Side-chain replacements in a minibinder against a Buchnera nuclease

A histidine on a β-strand, able both to form hydrogen bonds and to offer a flat ring for packing, distinguished the binding site on the putative pre-16S rRNA nuclease of Buchnera aphidicola. The site also included a threonine-containing loop and a group of nonpolar and aromatic side chains. All structures and outcomes reported here were computed, and none was verified by measurement.

Target sequence, possibly one domain of the protein: MLILSFDFGTKNIGAAIGQNITYTAHALNSIKVIKGIPDWKKISYLIKYWMPKLIIVGYPLHMDGSKQKMTQKTIIFSKLLKKKYHIDVQLHDERLTTIEAKSILYTNGGYKKLKKKNIDSLSAALILESWFQKTKFKKI

Starting binder sequence: PSRAVRMSLRRLEFFVMDGEFNAARAETKMERRGATEEQIRRLAEYRARYEELKARAAEPRPDAKQLMKELYELVMAIQALVA

Structure prediction before any mutation:
């Protein structure tokens, strides 16, 4: 199945698309946030284009597990996604994605090949890859 | 085109993206870790196969089902090569 992921931010939302049978994720163009309002037309376009069955949203926490200021805004965004599109939304802990982002930058041959508008979405791709690893190693 | 045809073409598009991504990731892993002569030879064969499948996917009215199957198998082989 195809899975869409978001890394919510106050100025930009990172986006990625992946599939759970090859365990890969691809960074998409980021989505602008203007005066606290996401570009819902762009989000609707991504939903219509990819027809994902699941949405993953990064759940921002401090490294000690405590909530950040962004945590509540991310929860609100996730609830709006469920309400608008009737697609299951899961929050995923993103605390380790920064370490993995550095590793993937070196592993994948680097940012030279990423367009500037895709760099903000690398974290969304790593959130989705982290989610794949967690679900792949759960014996269900 | 029907909804089912659009879904098939989107799935094929995603598998083409997966092939390119996994080949590039494998090349980067081999550069960083080093690679055996066998790994280098096999990845070159997989890259050539990928370019053939990508070209077929770009043709008018591609056989999406067959191409997705071949791309899936290729991606899994690439991932296993550099696991």
């Amino acid at each position: 199945m195809l899975i869409l992921s978001f890394d919510f931010g106050t100025k930009n939302i990172g986006a990625a698309i992946g599939q759970n049978i090859t365990y890969t994720a691809h960074a998409l163009n980021s989505i602008k946030v203007i005066k606290g309002i996401p570009d819902w037309k762009k989000i609707s376009y991504l939903i219509k284009y990819w027809m994902p069955k699941l949405i993953i949203v990064g759940y921002p926490l401090h490294m000690d597990g405590s909530k950040q200021k962004m945590t509540q805004k991310t929860i609100i965004f996730s609830k709006l996604l469920k309400k608008k599109y009737h697609i299951d939304v899961q929050l995923h802990d993103e605390r380790l994605t920064t370490i993995e982002a550095k590793s993937i930058l070196y592993t994948n041959g680097g940012y030279k090949k990423l367009k500037k508008k895709n760099i903000d979405s690398l974290s969304a791709a790593l959130i989705l890859e982290s989610w794949f690893q967690k679900t792949k190693f759960k014996k269900i | 085109p029907s909804r089912a045809v659009r879904m098939s073409l989107r799935r094929l598009e995603f598998f083409v993206m997966d092939g390119e991504f996994n080949a590039a990731r494998a090349e980067t892993k081999m550069e960083r870790r080093g690679a055996t002569e066998e790994q280098i030879r096999r990845l070159a064969e997989y890259r050539a196969r990928y370019e053939e499948l990508k070209a077929r996917a770009a043709e008018p009215r591609p056989d999406a089902k067959q191409l997705m199957k071949e791309l899936y198998e290729l991606v899994m082989a690439i991932q296993a090569l550099v696991a």

The first helix of the 83-residue binder supplied most of the interface, meeting the target's histidine, His26, as well as Tyr49, Trp50, Met51 and the loop around Thr22. The third helix also touched that loop. Each variant carried one replacement and was compared with the working design, the best sequence up to that point, initially the starting binder.

Taken alone, D18N was predicted to bind far less tightly than the working design. Binder Asp18, in the first helix, had formed hydrogen bonds with target Gln19, Thr22, Thr24 and His26, whereas the variant could not be placed reliably on the target. Asparagine has a similar shape but is neutral and exchanges an acceptor oxygen for a donor group, suggesting that this polar cluster needed the carboxylate.

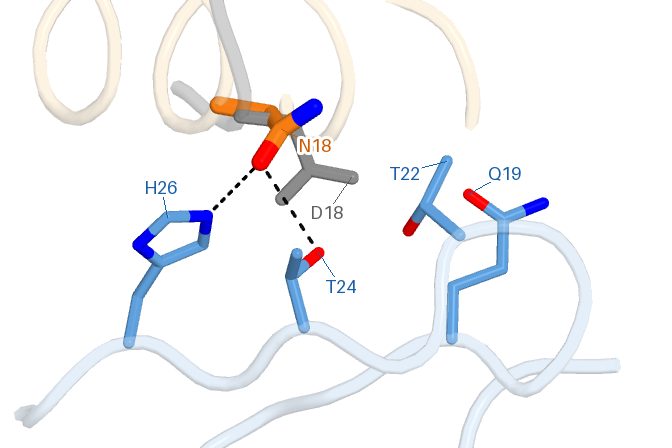
D18N is shown with target Gln19, Thr22, Thr24 and His26, with the old side chain in gray, the new one in orange and target residues in blue. Only one of the repeated predictions is pictured each time, with dashes for its possible hydrogen bonds; the discussion ignores those that don't recur across predictions.

F15L was probably indistinguishable from the working design in modelled binding. In the first helix, Phe15 had rested against target Gln19 and Ile21, while leucine only grazed Gln19. Binder Asp18 lost its hydrogen bond to Gln19, but binder Phe21 gained contact with target Gly110 and Tyr111, which may have compensated. The replacement was not kept.

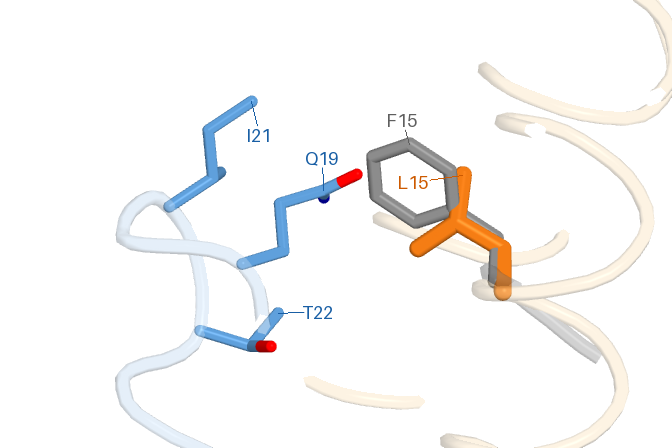
F15L is shown with target Gln19, Ile21 and Thr22.

With Q79N, the complex was expected to form about as readily. Gln79, in the binder's third helix, had hydrogen-bonded to the backbone of target Thr22, and the shorter asparagine made no lasting contact. The binder shifted, with its Arg10 and Met17 reaching target Trp50 as its Phe14 left that residue. The original bond appeared dispensable, but with no gain, Gln79 stayed.

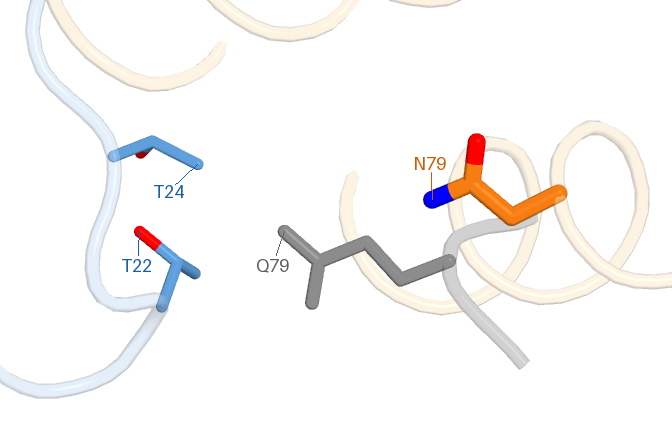
Q79N is shown with target Thr22 and Thr24.

The R11I variant was predicted to bind less tightly than the working design. Arg11, in the binder's first helix, had no persistent target contact, yet isoleucine left the binding mode uncertain. No lost contact explained this, although a nonpolar side chain branched next to the backbone may have suited the position poorly.

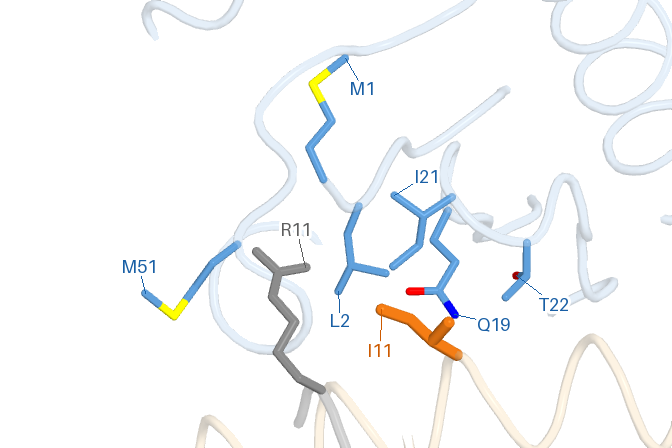
R11I is shown laid onto the earlier design's pose, with target Met1, Leu2, Gln19, Ile21, Thr22 and Met51.

R11Q, at the same position, left predicted binding about unchanged and was not adopted. Glutamine lay against target Leu2, and binder Arg10 and Met17 gained contact with target Met51 and Trp50, respectively, although binder Arg3 came near the like-charged target Lys53. Together, the two variants suggested that a flexible polar side chain mattered more here than positive charge.

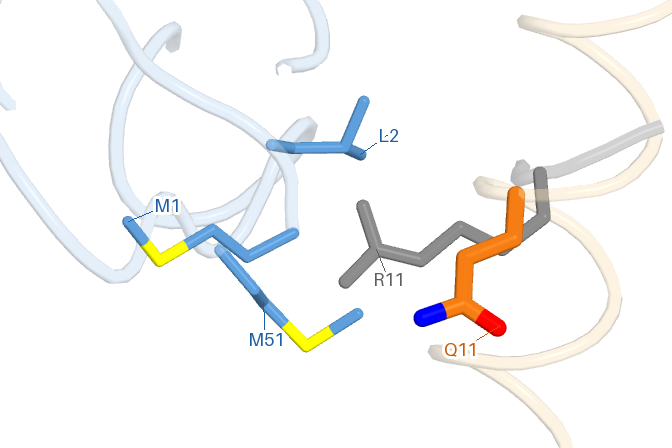
R11Q is shown with target Met1, Leu2 and Met51.

With D18T, the complex was expected to form far less readily. The hydrogen bonds from binder Asp18 to the target's polar cluster gave way to a model with no dependable binding mode. Threonine's single, neutral hydroxyl presumably could not serve as many partners as a carboxylate.

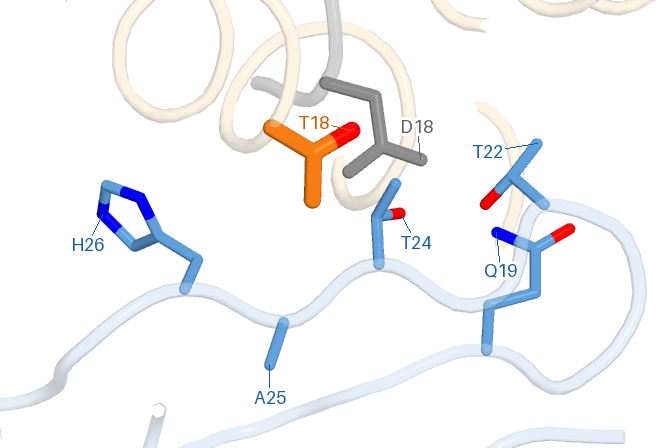
D18T is shown with target Gln19, Thr22, Thr24, Ala25 and His26.

The M76Y variant was predicted to bind less tightly, though this result carried some doubt. Met76, in the third helix, had brushed target Ile21, and tyrosine found no stable partner. The binder shifted, and its Phe14, Phe15 and Phe21 lost contact with target Trp50, Ile21 and Thr24, respectively, while its Met17 gained Trp50. The bulkier ring may have disturbed the seating of the helices.

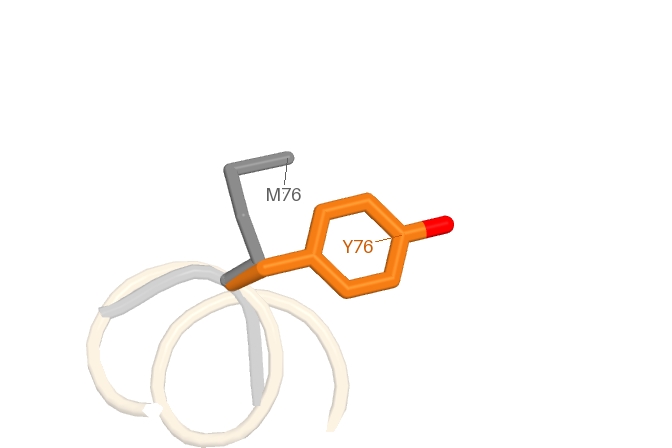
M76Y is shown with the old binder laid onto the new pose and no target residue close enough to be drawn.

D18S was far looser than the working design in the prediction. Like the earlier substitutes for binder Asp18, serine yielded no reliable complex. Its short, uncharged side chain was probably unable to bridge target Gln19, Thr22, Thr24 and His26.

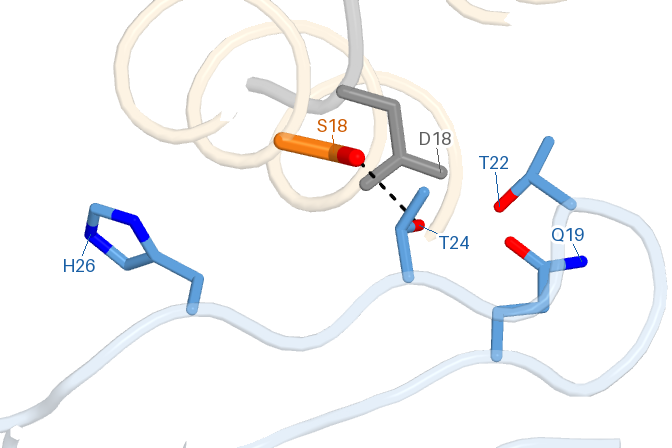
D18S is shown with target Gln19, Thr22, Thr24 and His26.

With F21Q, the complex was expected to form about as readily. Phe21, in the binder's first helix, had covered target Thr24 and His26, and glutamine retained only His26. Binder Phe14 also lost contact with target Trp50, Phe15 with Ile21, and Gln79 with the Thr22 backbone. An aromatic ring thus seemed unnecessary at this position, but glutamine offered no advantage and was not kept.

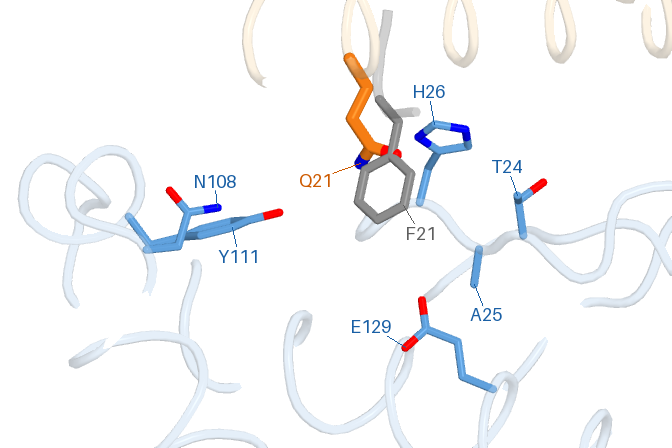
F21Q is shown with target Thr24, Ala25, His26, Asn108, Tyr111 and Glu129.

Taken alone, Y72F was predicted to bind less tightly than the working design. Tyr72, in the binder's third helix, had leaned on target Ile21 and Thr22, and with phenylalanine the placement became uncertain. Only the hydroxyl had been removed, and it had no modelled hydrogen bond to the target, so the contacts did not explain the loss.

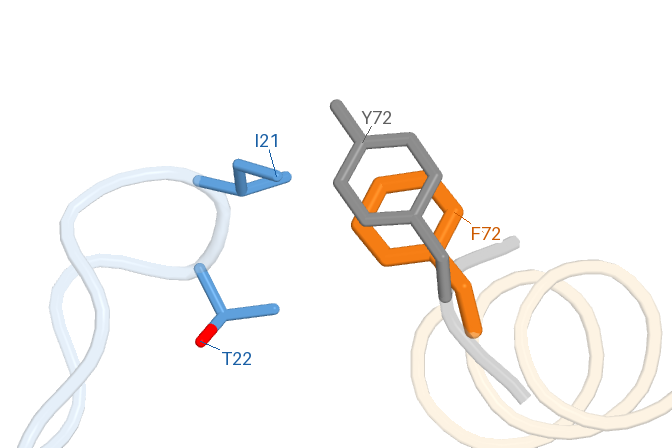
Y72F is shown with target Ile21 and Thr22.

A64F was far tighter in the prediction and became the working design. Neither alanine nor phenylalanine at this third-helix position made sustained contact with the target, and the only new contact was between binder Met17 and target Trp50. That hardly accounted for so large a gain. The ring may have acted indirectly, by improving packing within the binder.

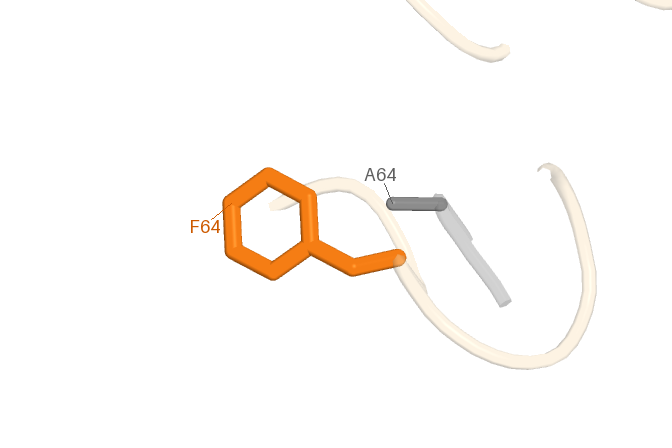
A64F is shown with no target residue close enough to be drawn.

With N22D added to this new working design, the complex was expected to form far less readily. Binder Asn22, in the first helix, had lightly touched target Thr24, and aspartate lost that contact. Binder Arg3, Phe21 and Val75 also parted from target Met51, Thr24 and Thr22, respectively, although binder Arg10 gained a hydrogen bond to the Tyr49 backbone. A second negative charge one turn from binder Asp18 may have been unfavorable.

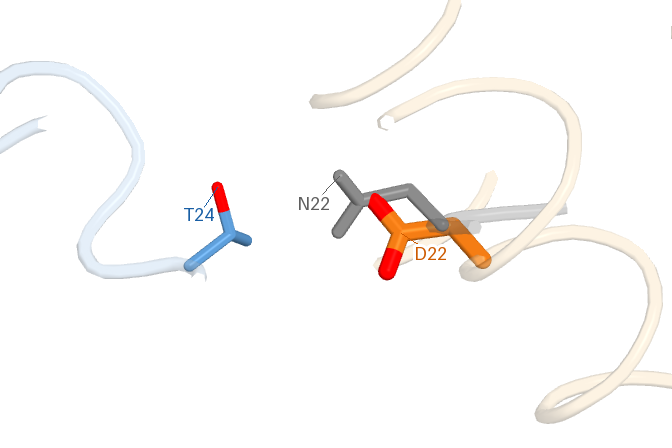
N22D is shown with target Thr24.

The Y72H variant was predicted to bind far less tightly than the working design. Histidine only skimmed target Ile21 and Thr22, where tyrosine had sat firmly, and binder Arg3 and Phe21 lost contact with target Met51 and Thr24, respectively. Considered with Y72F, this suggested that the position needed both the large ring and the hydroxyl of tyrosine.

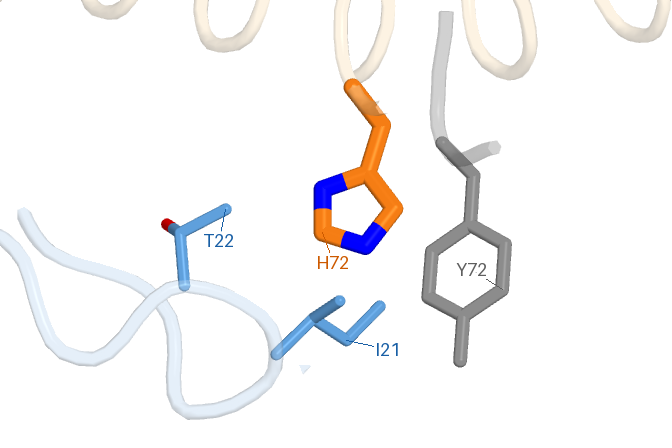
Y72H is shown with target Ile21 and Thr22.

R3P was looser than the working design in modelled binding. Near the start of the binder's first helix, Arg3 had lain against target Met51, and proline made no lasting contact. Binder Arg10 gained a hydrogen bond to the backbone of target Tyr49, but this apparently did not offset the loss of arginine's long side chain or the backbone constraint imposed by proline.

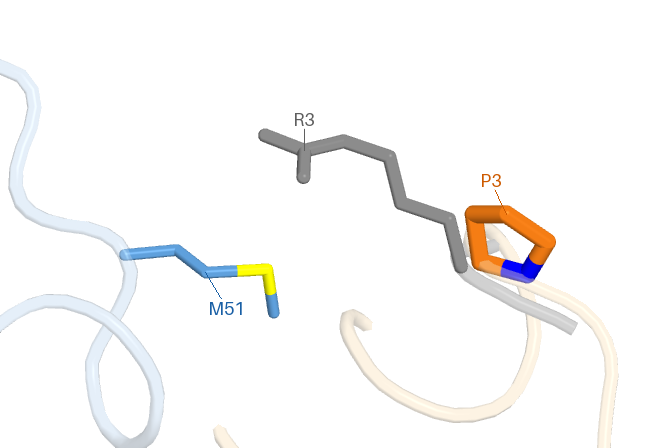
R3P is shown with target Met51.

With D18E, the complex was expected to form far less readily. In the working design, binder Asp18 hydrogen-bonded to target Thr22 and His26 and touched Thr24, whereas glutamate produced no trustworthy placement. Since the charge was preserved and the side chain was only one methylene longer, the cluster appeared to require a carboxylate at exactly aspartate's reach.

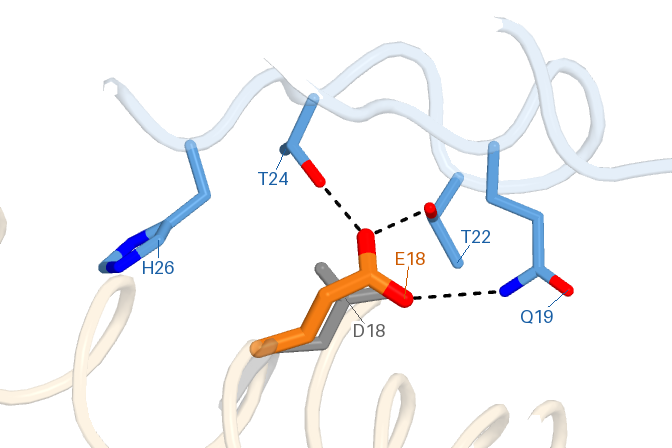
D18E is shown with target Gln19, Thr22, Thr24 and His26.

Taken alone, R6Y was predicted to bind less tightly than the working design. Arg6, in the binder's first helix, had been in marginal contact with target Met51. Tyrosine settled against Met51 and hydrogen-bonded to the backbone of target Lys48 and Tyr49, while binder Arg32 gained a bond to the backbone of target Thr107. These contacts did not explain the outcome, and illustrated that a richer interface need not be a better one.

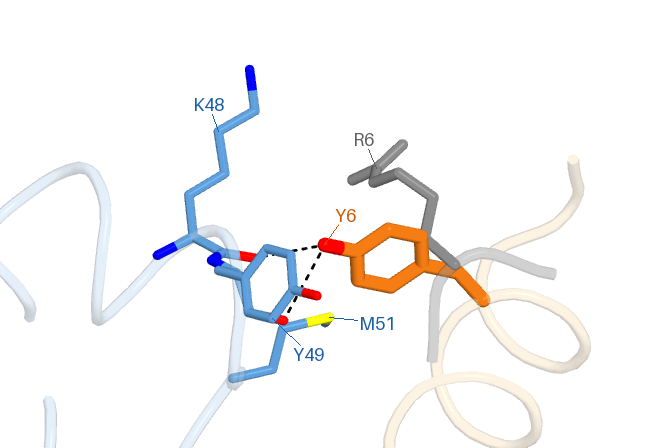
R6Y is shown with target Lys48, Tyr49 and Met51.

F14V was far tighter in the prediction and was carried forward with A64F. From the first helix, Phe14 had contacted target Leu2, Ile17, Gly18, Gln19, His26 and Trp50, and valine kept all of these except Ile17 and His26. Binder Arg11, Phe15 and Arg32 gained contact with target Leu2, Thr22 and Thr107, respectively, while binder Met17 left Trp50 and Tyr72 left Thr22. The ring may have been too large for this patch, with valine preserving nonpolar contact while letting the helix seat better.

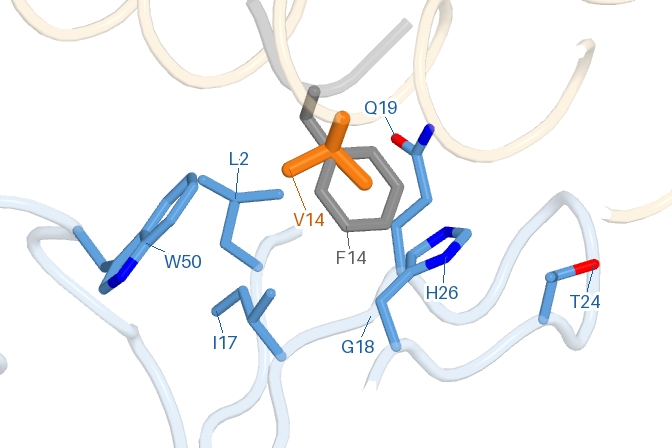
F14V is shown with target Leu2, Ile17, Gly18, Gln19, Thr24, His26 and Trp50.

With F21L, the complex was expected to form more readily, and the replacement was retained. Leucine kept phenylalanine's contacts with target Thr24 and His26 and added Gly110 and Tyr111. Binder Glu20 gained contact with target Leu114 and a salt bridge to Lys116, and binder Ala24 met target Gly110, although binder Arg32 left Thr107. Given the neutral result for glutamine in an earlier working design, the benefit may have come from a side chain that was smaller yet still nonpolar.

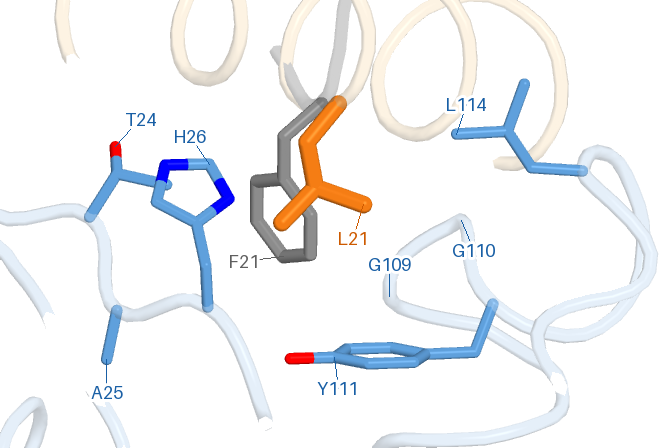
F21L is shown with target Thr24, Ala25, His26, Gly109, Gly110, Tyr111 and Leu114.

The best design overall was F14V/F21L/A64F, which was predicted to bind far more tightly than the starting binder and had a confidently modelled interface.

Final binder sequence: PSRAVRMSLRRLEVFVMDGELNAARAETKMERRGATEEQIRRLAEYRARYEELKARAAEPRPDFKQLMKELYELVMAIQALVA

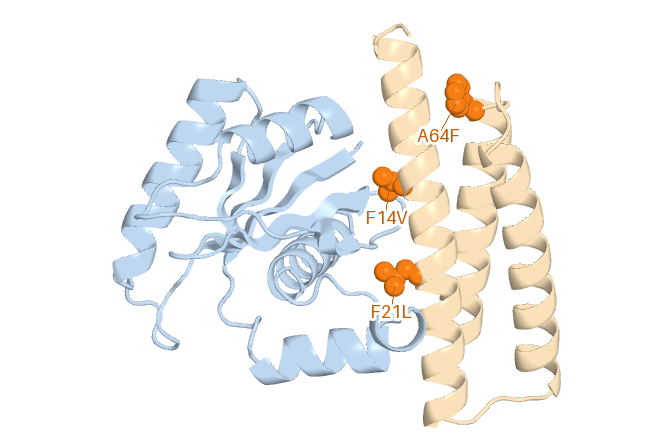
The final complex is shown with the target in pale blue, the binder in pale orange and the side chains that differ from the start as orange spheres.

Overall, the predictions favored a precise polar center flanked by modestly sized nonpolar side chains. The center was binder Asp18, hydrogen-bonded to target Gln19, Thr22 and His26. On either side, valine at binder position 14 suited target Leu2 and Trp50, and leucine at position 21 suited target His26, Gly110 and Tyr111, both better than phenylalanine. The models also favored binder Tyr72 against target Ile21, binder Arg3 and Arg6 beside target Met51, neutral Asn22 beside target Thr24, and Phe64 away from the interface. Salt bridges from binder Glu20, Arg25 and Glu31 to target Lys116, Glu129 and Lys113, respectively, completed the final interface but were not tested individually.

Binder positions 15 and 79 tolerated smaller side chains of similar chemistry, and position 11 tolerated glutamine. The predictions argued most strongly against replacing binder Asp18, even with a close relative, and against aspartate at position 22 or histidine at 72. They also disfavored proline at 3, tyrosine at 6, isoleucine at 11, phenylalanine at 72 and, less certainly, tyrosine at 76.